A Helical Minibinder on a Pentapeptide Repeat Protein

A surface built largely from short strands offers a binder little to wrap around, so recognition depends on laying the right side chains across it. The site considered here, on a pentapeptide repeat-containing protein from Bacteroidota, mixed carboxylates, amides and small hydrophobic groups, with a tyrosine in an adjoining loop. The problem for a 66-residue minibinder was to cover these groups with two helices while compensating the polar ones for the water they lost. All structures and binding effects described here were predicted by a model, and none was observed experimentally.

Target sequence: MTSNETINGSTQFYDNDYVNCIFRDCGFAGHDLSKFNFESCEFVGCDLTMCKMENTVYSEVVFTDCKLQGVEFGKCSKYVFSVTFEKCHLNYVVFMKHNLKKIKFSHCSIREAFFAESDLTQAVFDNCDLDMTNFERCNLSGCDFRTSWNYIIFPSQNKLKKAKFAYPGVLGLLADLDIVVE

Starting binder sequence: NKEKKIKKYTKLLQNLLEFYKEEKDTADAEYIKELIERYKNRIEDLNGLDDEETKEAVEEAEKVLQ

Modelled complex:
């Protein structure tokens, strides 16, 4: 177990259990993080693109200004998962059958992502680009999309009770209707 | 601070014990037990057994880990 350390500019992990650590400007692209444990950790300016995360544990972890493209977060531990993303590149990420209640994304690029069969109740998408991102059979009840854009969300496929939208992004709920909005 | 960490670990342990009841006959059972043991050990390392709710969760975890 490694604890209370700041790790700067590393391209390797020397442990698989980190508590209260800060990873700054690390390059971990393509690493296999299967069964790794991160508790109360922060990743700042790190590259985690295409990491494998089979049963990876994230407990109260913050990603700030990280590259996470192509990560299958749905393969992380379903039993312990608590993350926040700020200023992250999350294009092509997959969240499948996951508990994402109250998850927060802030100022993230979330293009061509896939959220499926997931509970996103009261999640916040704050200033996020959701272009070409798919939501299939998700619970989006109470979600806040008011400051995000480019989303297409089919009401027939998702639970939307009290979800919050703003103009003009809310027009993305109409895409399946083949109508003209001027 | 120790009290905030103990409360966090107690809640995680309680949730994992509930998952174990549902998954004990599945391929995930051993993985869930690994997580239970981890958070039980975290609580013990913090001397967190003075709290009754926490003590009960650790006792249940010990039964599962036998």
């Amino acid at each position: 177990m490694t604890s209370n350390e700041t790790i700067n500019g590393s391209t390797q992990f020397y442990d698989n259990d980190y508590v209260n650590c800060i990873f700054r400007d690390c390059g971990f692209a393509g690493h296999d993080l299967s069964k790794f444990n991160f508790e109360s950790c922060e990743f700042v300016g790190c590259d985690l693109t295409m990491c494998k995360m089979e049963n990876t544990v994230y407990s109260e972890v913050v990603f700030t200004d990280c590259k996470l493209q192509g990560v299958e977060f749905g393969k992380c531990s379903k039993y312990v998962f608590s993350v926040t993303f700020e200023k992250c590149h999350l294009n092509y990420v997959v969240f499948m059958k996951h508990n994402l209640k109250k998850i927060k994304f802030s100022h993230c690029s979330i293009r061509e992502a896939f959220f499926a069969e997931s509970d996103l109740t009261q999640a916040v998408f704050d200033n996020c680009d959701l272009d070409m991102t798919n939501f299939e059979r998700c619970n989006l009840s109470g979600c806040d999309f008011r400051t995000s854009w480019n989303y297409i969300i089919f009401p027939s496929q998702n639970k939307l009770k009290k979800a919050k939208f703003a103009y003009p992004g809310v027009l993305g709920l109409l895409a399946d209707l083949d109508i003209v909005v001027e | 601070n120790k009290e905030k960490k103990i409360k966090k670990y107690t809640k995680l342990l309680q949730n994992l014990l509930e998952f174990y009841k549902e998954e004990k006959d599945t391929a995930d059972a051993e993985y869930i037990k690994e997580l239970i043991e981890r958070y039980k050990n975290r609580i013990e390392d913090l001397n967190g057994l003075d709290d009754e709710e926490t003590k009960e969760a650790v006792e249940e975890a010990e039964k599962v880990l036998q």

In the starting model, the binder's first helix ran from the target's Glu39, Ser40 and Glu60 toward its Val80 and Tyr79. The second helix reached from that same tyrosine to the target's Asn37 and Asp17. Each mutant carried one or two swaps in the binder and was compared with the baseline, the best design up to that point.

The first mutant was p.Ile6Val, at a first-helix position with no lasting hold on the target. Once the swap was made, the predicted interaction remained much as in the baseline. Valine made no persistent contact either, so the missing carbon probably mattered little.

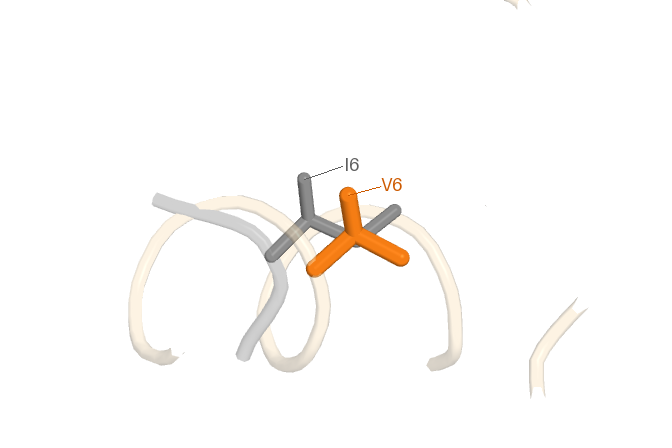
The p.Ile6Val swap, with the old side chain gray and the new one orange; target residues, blue in these close-ups, were too distant to draw. Dashes in these pictures mark polar contacts in a single prediction; the text follows the consensus of the predictions, so the two can differ.

In p.Tyr31His, the second helix gave up a tyrosine that lay against the target's Asn55, Ser77 and Tyr79 and hydrogen-bonded to Ser77 and the Asn55 backbone. The computed verdict was strongly beneficial, and the mutant became the baseline. Histidine kept all three neighbors and the serine bond, losing only the backbone bond. Its smaller polar ring may have fitted with less strain, although the contacts alone did not explain so large a gain.

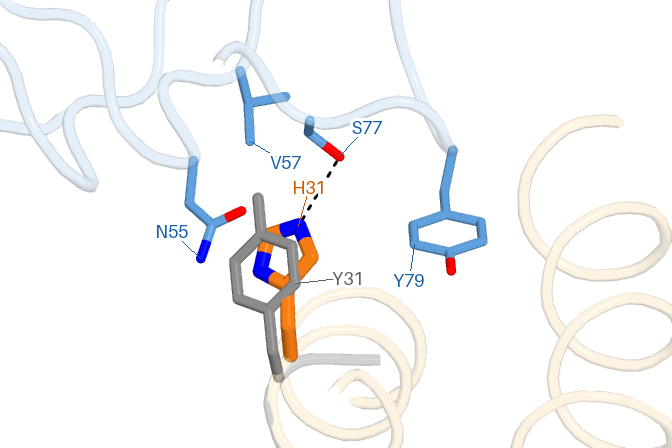
The p.Tyr31His swap beside the target's Asn55, Val57, Ser77 and Tyr79.

The mutant p.Tyr9Gln/p.His31Asn replaced that histidine together with a first-helix tyrosine that rested on, and hydrogen-bonded to, the target's Glu39. Against the baseline, it was predicted to lose heavily on binding. Gln9 kept the bond without the packing, while Asn31 only grazed the target's Lys35 and Asn55. Amides can mimic a ring's hydrogen bonding but offer less surface, a plausible cause that could not be assigned to either swap alone.

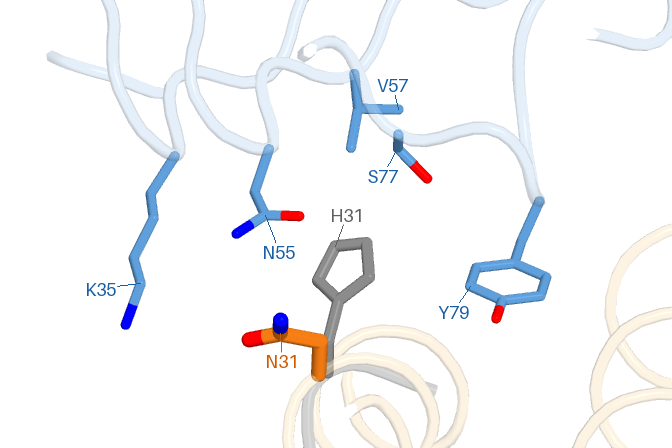
The p.His31Asn swap with the target's Lys35, Asn55, Val57, Ser77 and Tyr79.

In p.Tyr9Asp/p.Arg42Met, the same tyrosine changed along with a second-helix arginine that formed salt bridges to the target's Asp17 and Glu39. This variant showed a large loss in predicted affinity. Asp9 set one negative charge beside another at the target's Glu39, which Met42 scarcely reached. The binder's Lys5 and Arg38 picked up salt bridges to the acids, but its Arg38 lost a bond to the target's Asn37 and its Tyr39 left the target's Val80. Charge repulsion probably contributed.

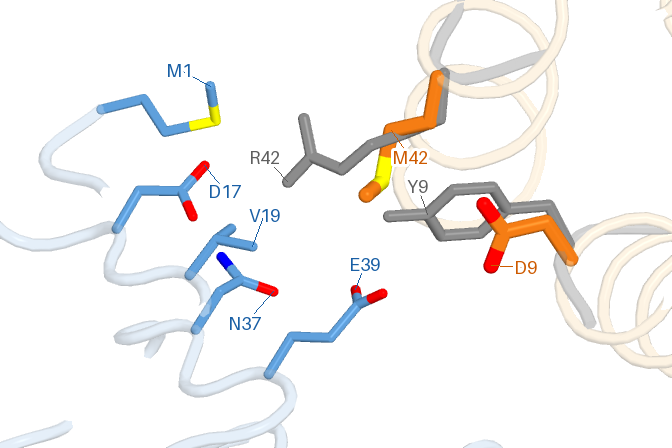
The p.Tyr9Asp/p.Arg42Met swaps near the target's Asp17, Asn37 and Glu39.

The mutant p.Leu12Val/p.Asp28Glu altered a first-helix leucine that brushed the target's Ser59 and a second-helix aspartate that both packed against and hydrogen-bonded to the target's Tyr79. As modeled, it appeared to impair binding. Val12 just reached the target's Val80. Glu28 still lay on Tyr79, but the hydrogen bond passed to the binder's Glu23. The longer acid may have been poorly positioned, though the smaller valine could also have been responsible.

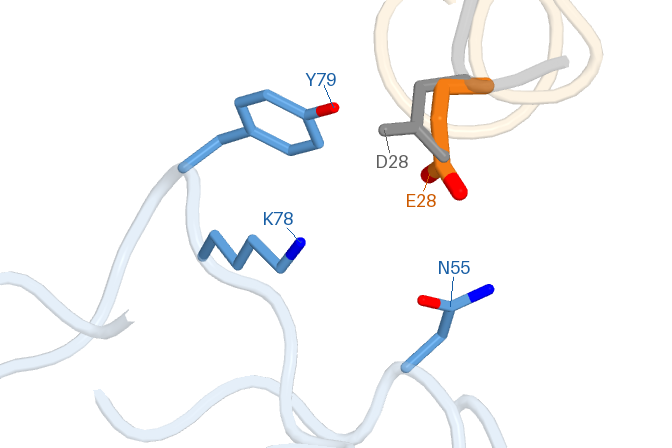
The p.Asp28Glu swap beside the target's Asn55, Lys78 and Tyr79.

With p.Arg42Leu, the arginine bridging the target's Asp17 and Glu39 was changed on its own. After the swap, the modeled interaction was essentially preserved. Leucine only skimmed the target's Met1 and Val19. Within the binder, Arg38 took over the bridge to Asp17 and Tyr39 replaced Tyr9 in bonding to Glu39, while Arg38 lost its bond to the target's Asn37 and Glu23 left the target's Tyr79. Neighboring side chains apparently covered for the missing charge.

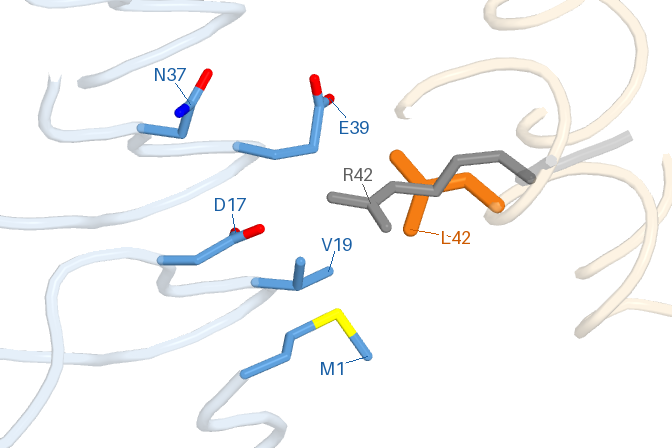
The p.Arg42Leu swap with the target's Met1, Asp17, Val19 and Glu39.

The mutant p.Leu12Ile/p.Leu35Lys changed the leucine near the target's Ser59 and a second-helix leucine that sat on the target's Val57. The prediction judged it severely detrimental. No reliable bound arrangement emerged, so new contacts could not be assigned. Burying a charge against valine would be costly, and a beta-branched isoleucine suits a helix less well than leucine, but neither explanation was tested separately.

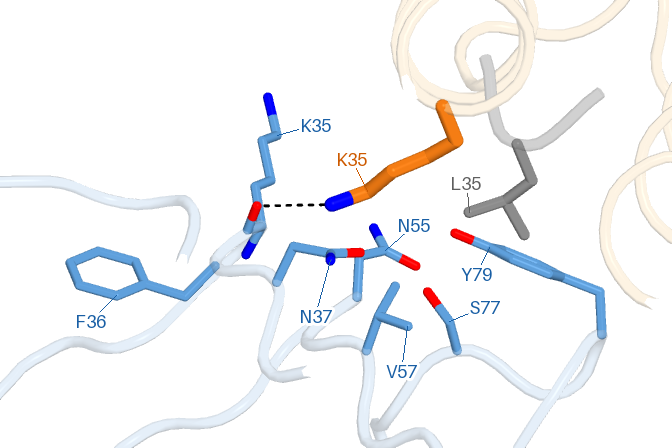
The p.Leu35Lys swap with the target's Lys35, Asn37, Val57 and Tyr79.

In p.Lys8Met, the first helix lost an amino group that hydrogen-bonded to the target's Ser40. Compared with the baseline, the mutant was expected to lose on binding. Methionine made only glancing contact with the target's Glu39. It has much of lysine's reach but neither its charge nor its ability to donate hydrogen bonds, both likely assets between the target's Glu39 and Glu60.

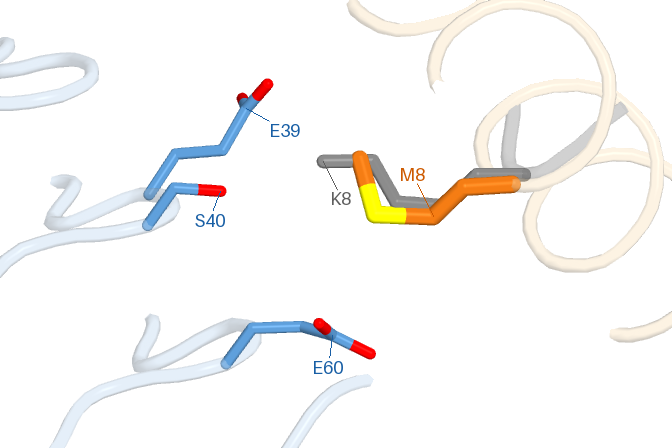
The p.Lys8Met swap near the target's Glu39, Ser40 and Glu60.

The mutant p.Phe19Asn/p.Arg38Tyr replaced a first-helix phenylalanine lying on the target's Tyr79 and a second-helix arginine that packed against and hydrogen-bonded to the target's Asn37. It gave a gain in predicted affinity and became the baseline, with His31 retained. Asn19 still rested on Tyr79, and Tyr38 covered and hydrogen-bonded to both Asp17 and Asn37 of the target. The binder's Asp28 gained a salt bridge to the target's Lys78, while its Arg42 lost the one to Asp17. A ring tipped with a hydroxyl plausibly suited this polar patch, although the credit belonged to the pair.

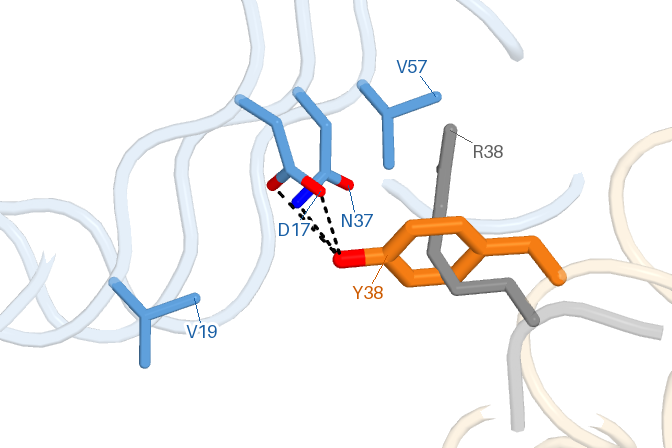
The p.Arg38Tyr swap with the target's Asp17, Val19, Asn37 and Val57.

In p.Leu35Lys/p.Tyr38Leu, that new tyrosine was exchanged along with the leucine that now lightly touched the target's Val57, Ser77, Tyr79 and Val80. In the model, the pair appeared to impair binding greatly. The binder's Lys35 lay on Val57, and Leu38 kept only packing against the target's Asn37. The binder's Lys8 and Arg42 regained polar partners, but its Asp28 lost the salt bridge. A charge in hydrophobic surroundings and the loss of tyrosine's hydrogen bonds were both plausible costs.

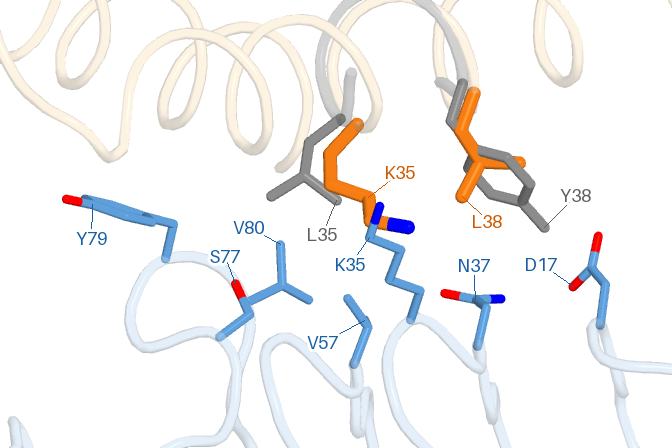
The p.Leu35Lys/p.Tyr38Leu swaps with the target's Asp17, Asn37, Val57 and Val80.

The swap p.Arg42Leu was then made in this newer baseline, where the arginine merely grazed the target's Met1 and Val19. With the leucine in place, the predicted interaction was undermined. Leu42 made similarly faint contacts, and the binder's Lys8 and Leu35 gained some, but its Tyr9 and Tyr38 lost hydrogen bonds to the target's Glu39 and Asn37, respectively. The contrast with the earlier tie suggested a dependence on context, since the binder no longer had Arg38 to supply charge near the acids.

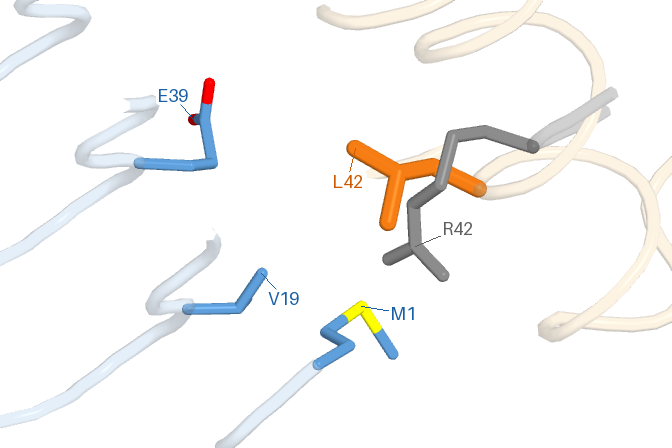
The p.Arg42Leu swap beside the target's Met1, Val19 and Glu39.

The mutant p.Ile32Met/p.Tyr38Lys changed a second-helix isoleucine resting on the target's Tyr79 and the tyrosine spanning the target's Asp17 and Asn37. The computed effect was highly detrimental. Met32 kept its packing, and Lys38 lay against Asn37 and formed a salt bridge to Asp17. The binder's Arg42 also bridged to Asp17 and its Leu16 and Glu23 gained contacts with Tyr79, while its Lys8 lost a bridge to the target's Glu39. Two flexible chains may have fitted less precisely, but the contacts did not account for the size of the loss.

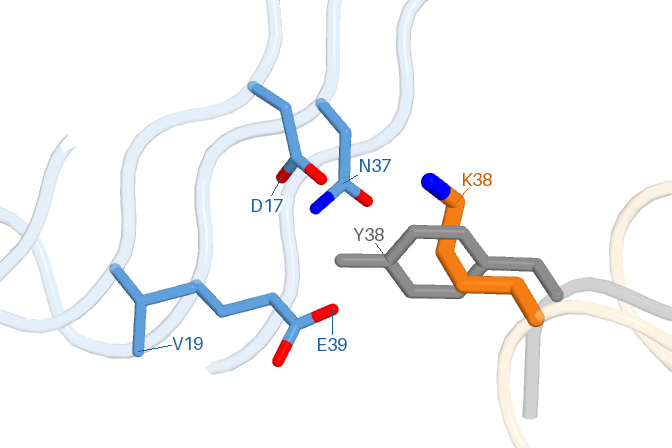
The p.Tyr38Lys swap with the target's Asp17, Val19, Asn37 and Glu39.

In p.Ile6Leu, the changed residue again had no regular partner on the target. The mutant was predicted to tie with the baseline. Leucine also stayed clear, consistent with the tolerance of valine at this position.

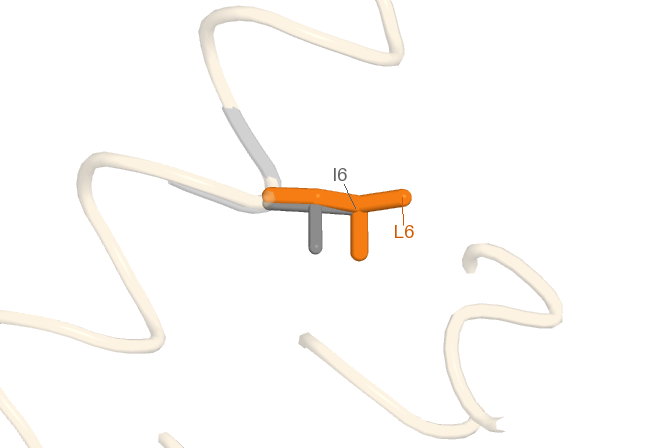
The p.Ile6Leu swap, with no target residue near enough to draw.

The swap p.Lys40Leu removed a second-helix charge that made no sustained contact with the target. The variant showed no appreciable change in computed affinity. Leucine found no partner either, suggesting that this charge played little part in recognition.

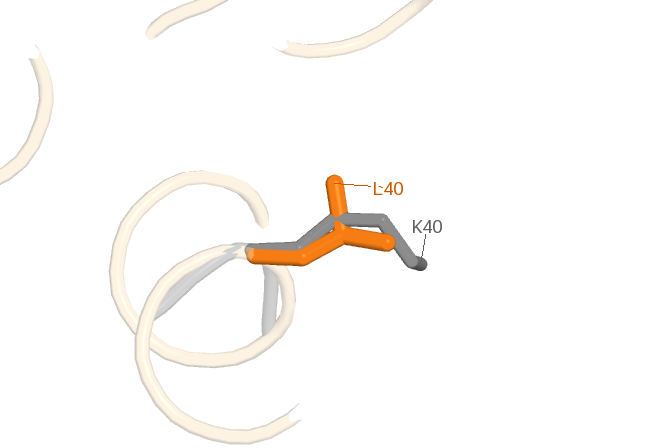
The p.Lys40Leu swap, with no target residue within drawing distance.

In p.Lys5Gln, the first helix lost a lysine that brushed the target's Val19 and Asn20. Modeled binding appeared unaffected. Glutamine formed a hydrogen bond to the target's Glu39, but an exposed bond of this kind may only replace one made to water.

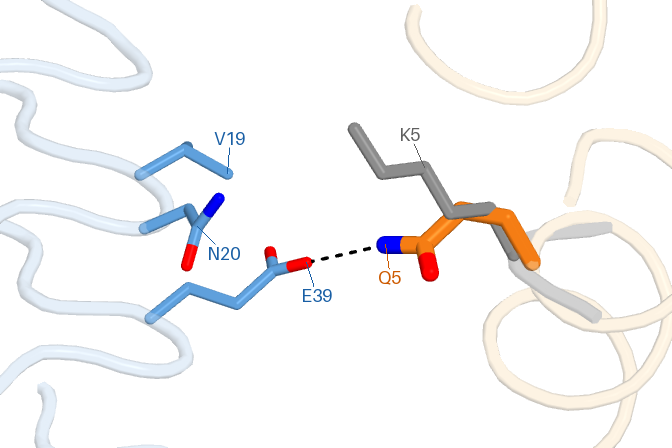
The p.Lys5Gln swap near the target's Val19, Asn20 and Glu39.

The mutant p.Asp45Ser altered a second-helix acid with no stable target contact. Once it was introduced, the predicted interaction stayed at about the baseline level. Serine was equally uninvolved, so the lost charge was probably too remote to matter.

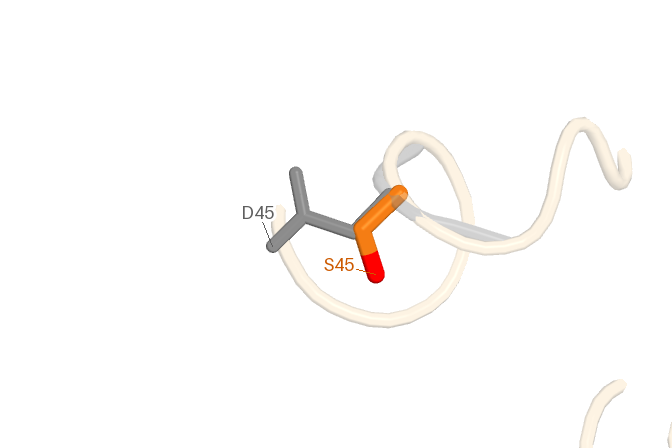
The p.Asp45Ser swap, with no target residue close enough to show.

In p.Tyr39Gln, the binder's second helix gave up a ring that lightly touched the target's Asn37, Val57 and Val80. The model's verdict was detrimental. Glutamine held no lasting contact, and the binder's Asp28 lost its bridge to the target's Lys78. The ring may have shielded the valines or braced the helices more than its slight contacts implied.

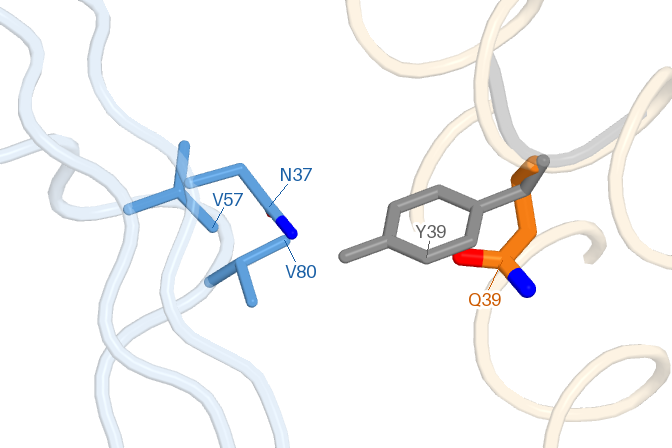
The p.Tyr39Gln swap with the target's Asn37, Val57 and Val80.

The swap p.Lys5Leu returned to the lysine at the edge of the target's Val19 and Asn20. Against the baseline, it was expected to bind about equally well. Leucine just grazed the target's Glu39, and the bridge from the binder's Asp28 to the target's Lys78 again disappeared. The tie suggested that neither that bridge nor a charge at binder position 5 was essential.

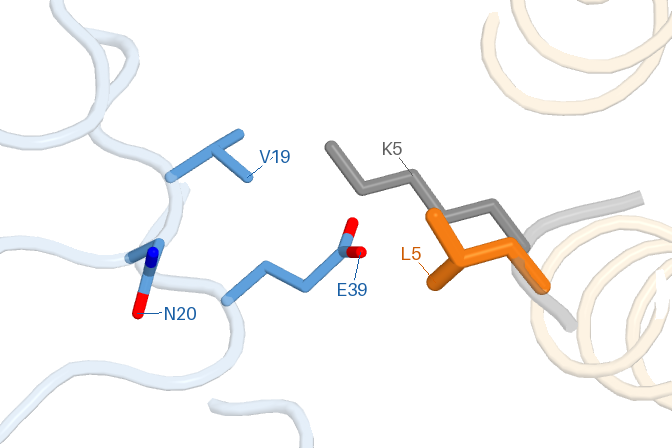
The p.Lys5Leu swap near the target's Val19, Asn20 and Glu39.

The best design was therefore p.Phe19Asn/p.Tyr31His/p.Arg38Tyr, which had a confidently modeled interface and was predicted to bind far better than the starting design.

Final binder sequence: NKEKKIKKYTKLLQNLLENYKEEKDTADAEHIKELIEYYKNRIEDLNGLDDEETKEAVEEAEKVLQ

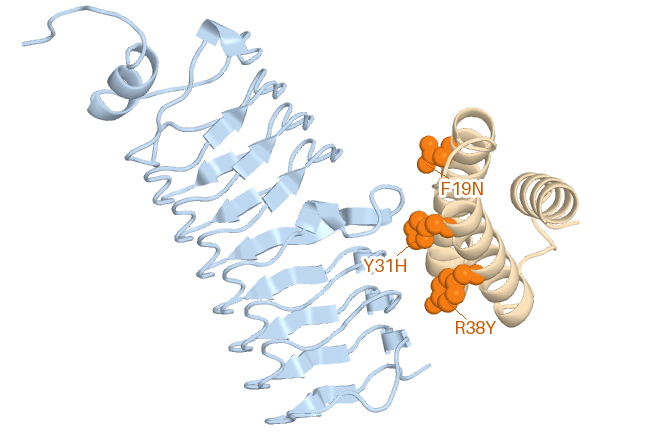
The final complex, with the target pale blue, the binder pale orange and the side chains that differed from the start as orange spheres.

The predictions favored a compact polar ring, histidine, at binder position 31, against the target's Asn55, Ser77 and Tyr79; this was the only gain traced to a single swap. The binder's Asn19, Glu23, Asp28 and Ile32 completed the enclosure of that tyrosine, with the short acid supplying a hydrogen bond. Across the target's Asp17 and Asn37, designs with tyrosine at binder position 38 fared best, though always in comparisons involving a second swap. The target's Glu39 and Glu60 were well served by a positive charge at binder position 8 and a hydrogen-bonding ring at position 9, with Arg42 worth keeping once Arg38 was gone. Near the target's Val57 and Val80, the models favored retaining the binder's Leu12, Leu35 and Tyr39.

The changes to avoid were the loss of the binder's Lys8 or Tyr39 and, on the less certain evidence of paired swaps, an acid at position 9, a lysine at position 35, or a non-aromatic side chain at position 31 or in place of Tyr38. Binder positions 5, 6, 40 and 45 tolerated the swaps tried, and an added hydrogen bond or salt bridge did not by itself ensure stronger predicted binding.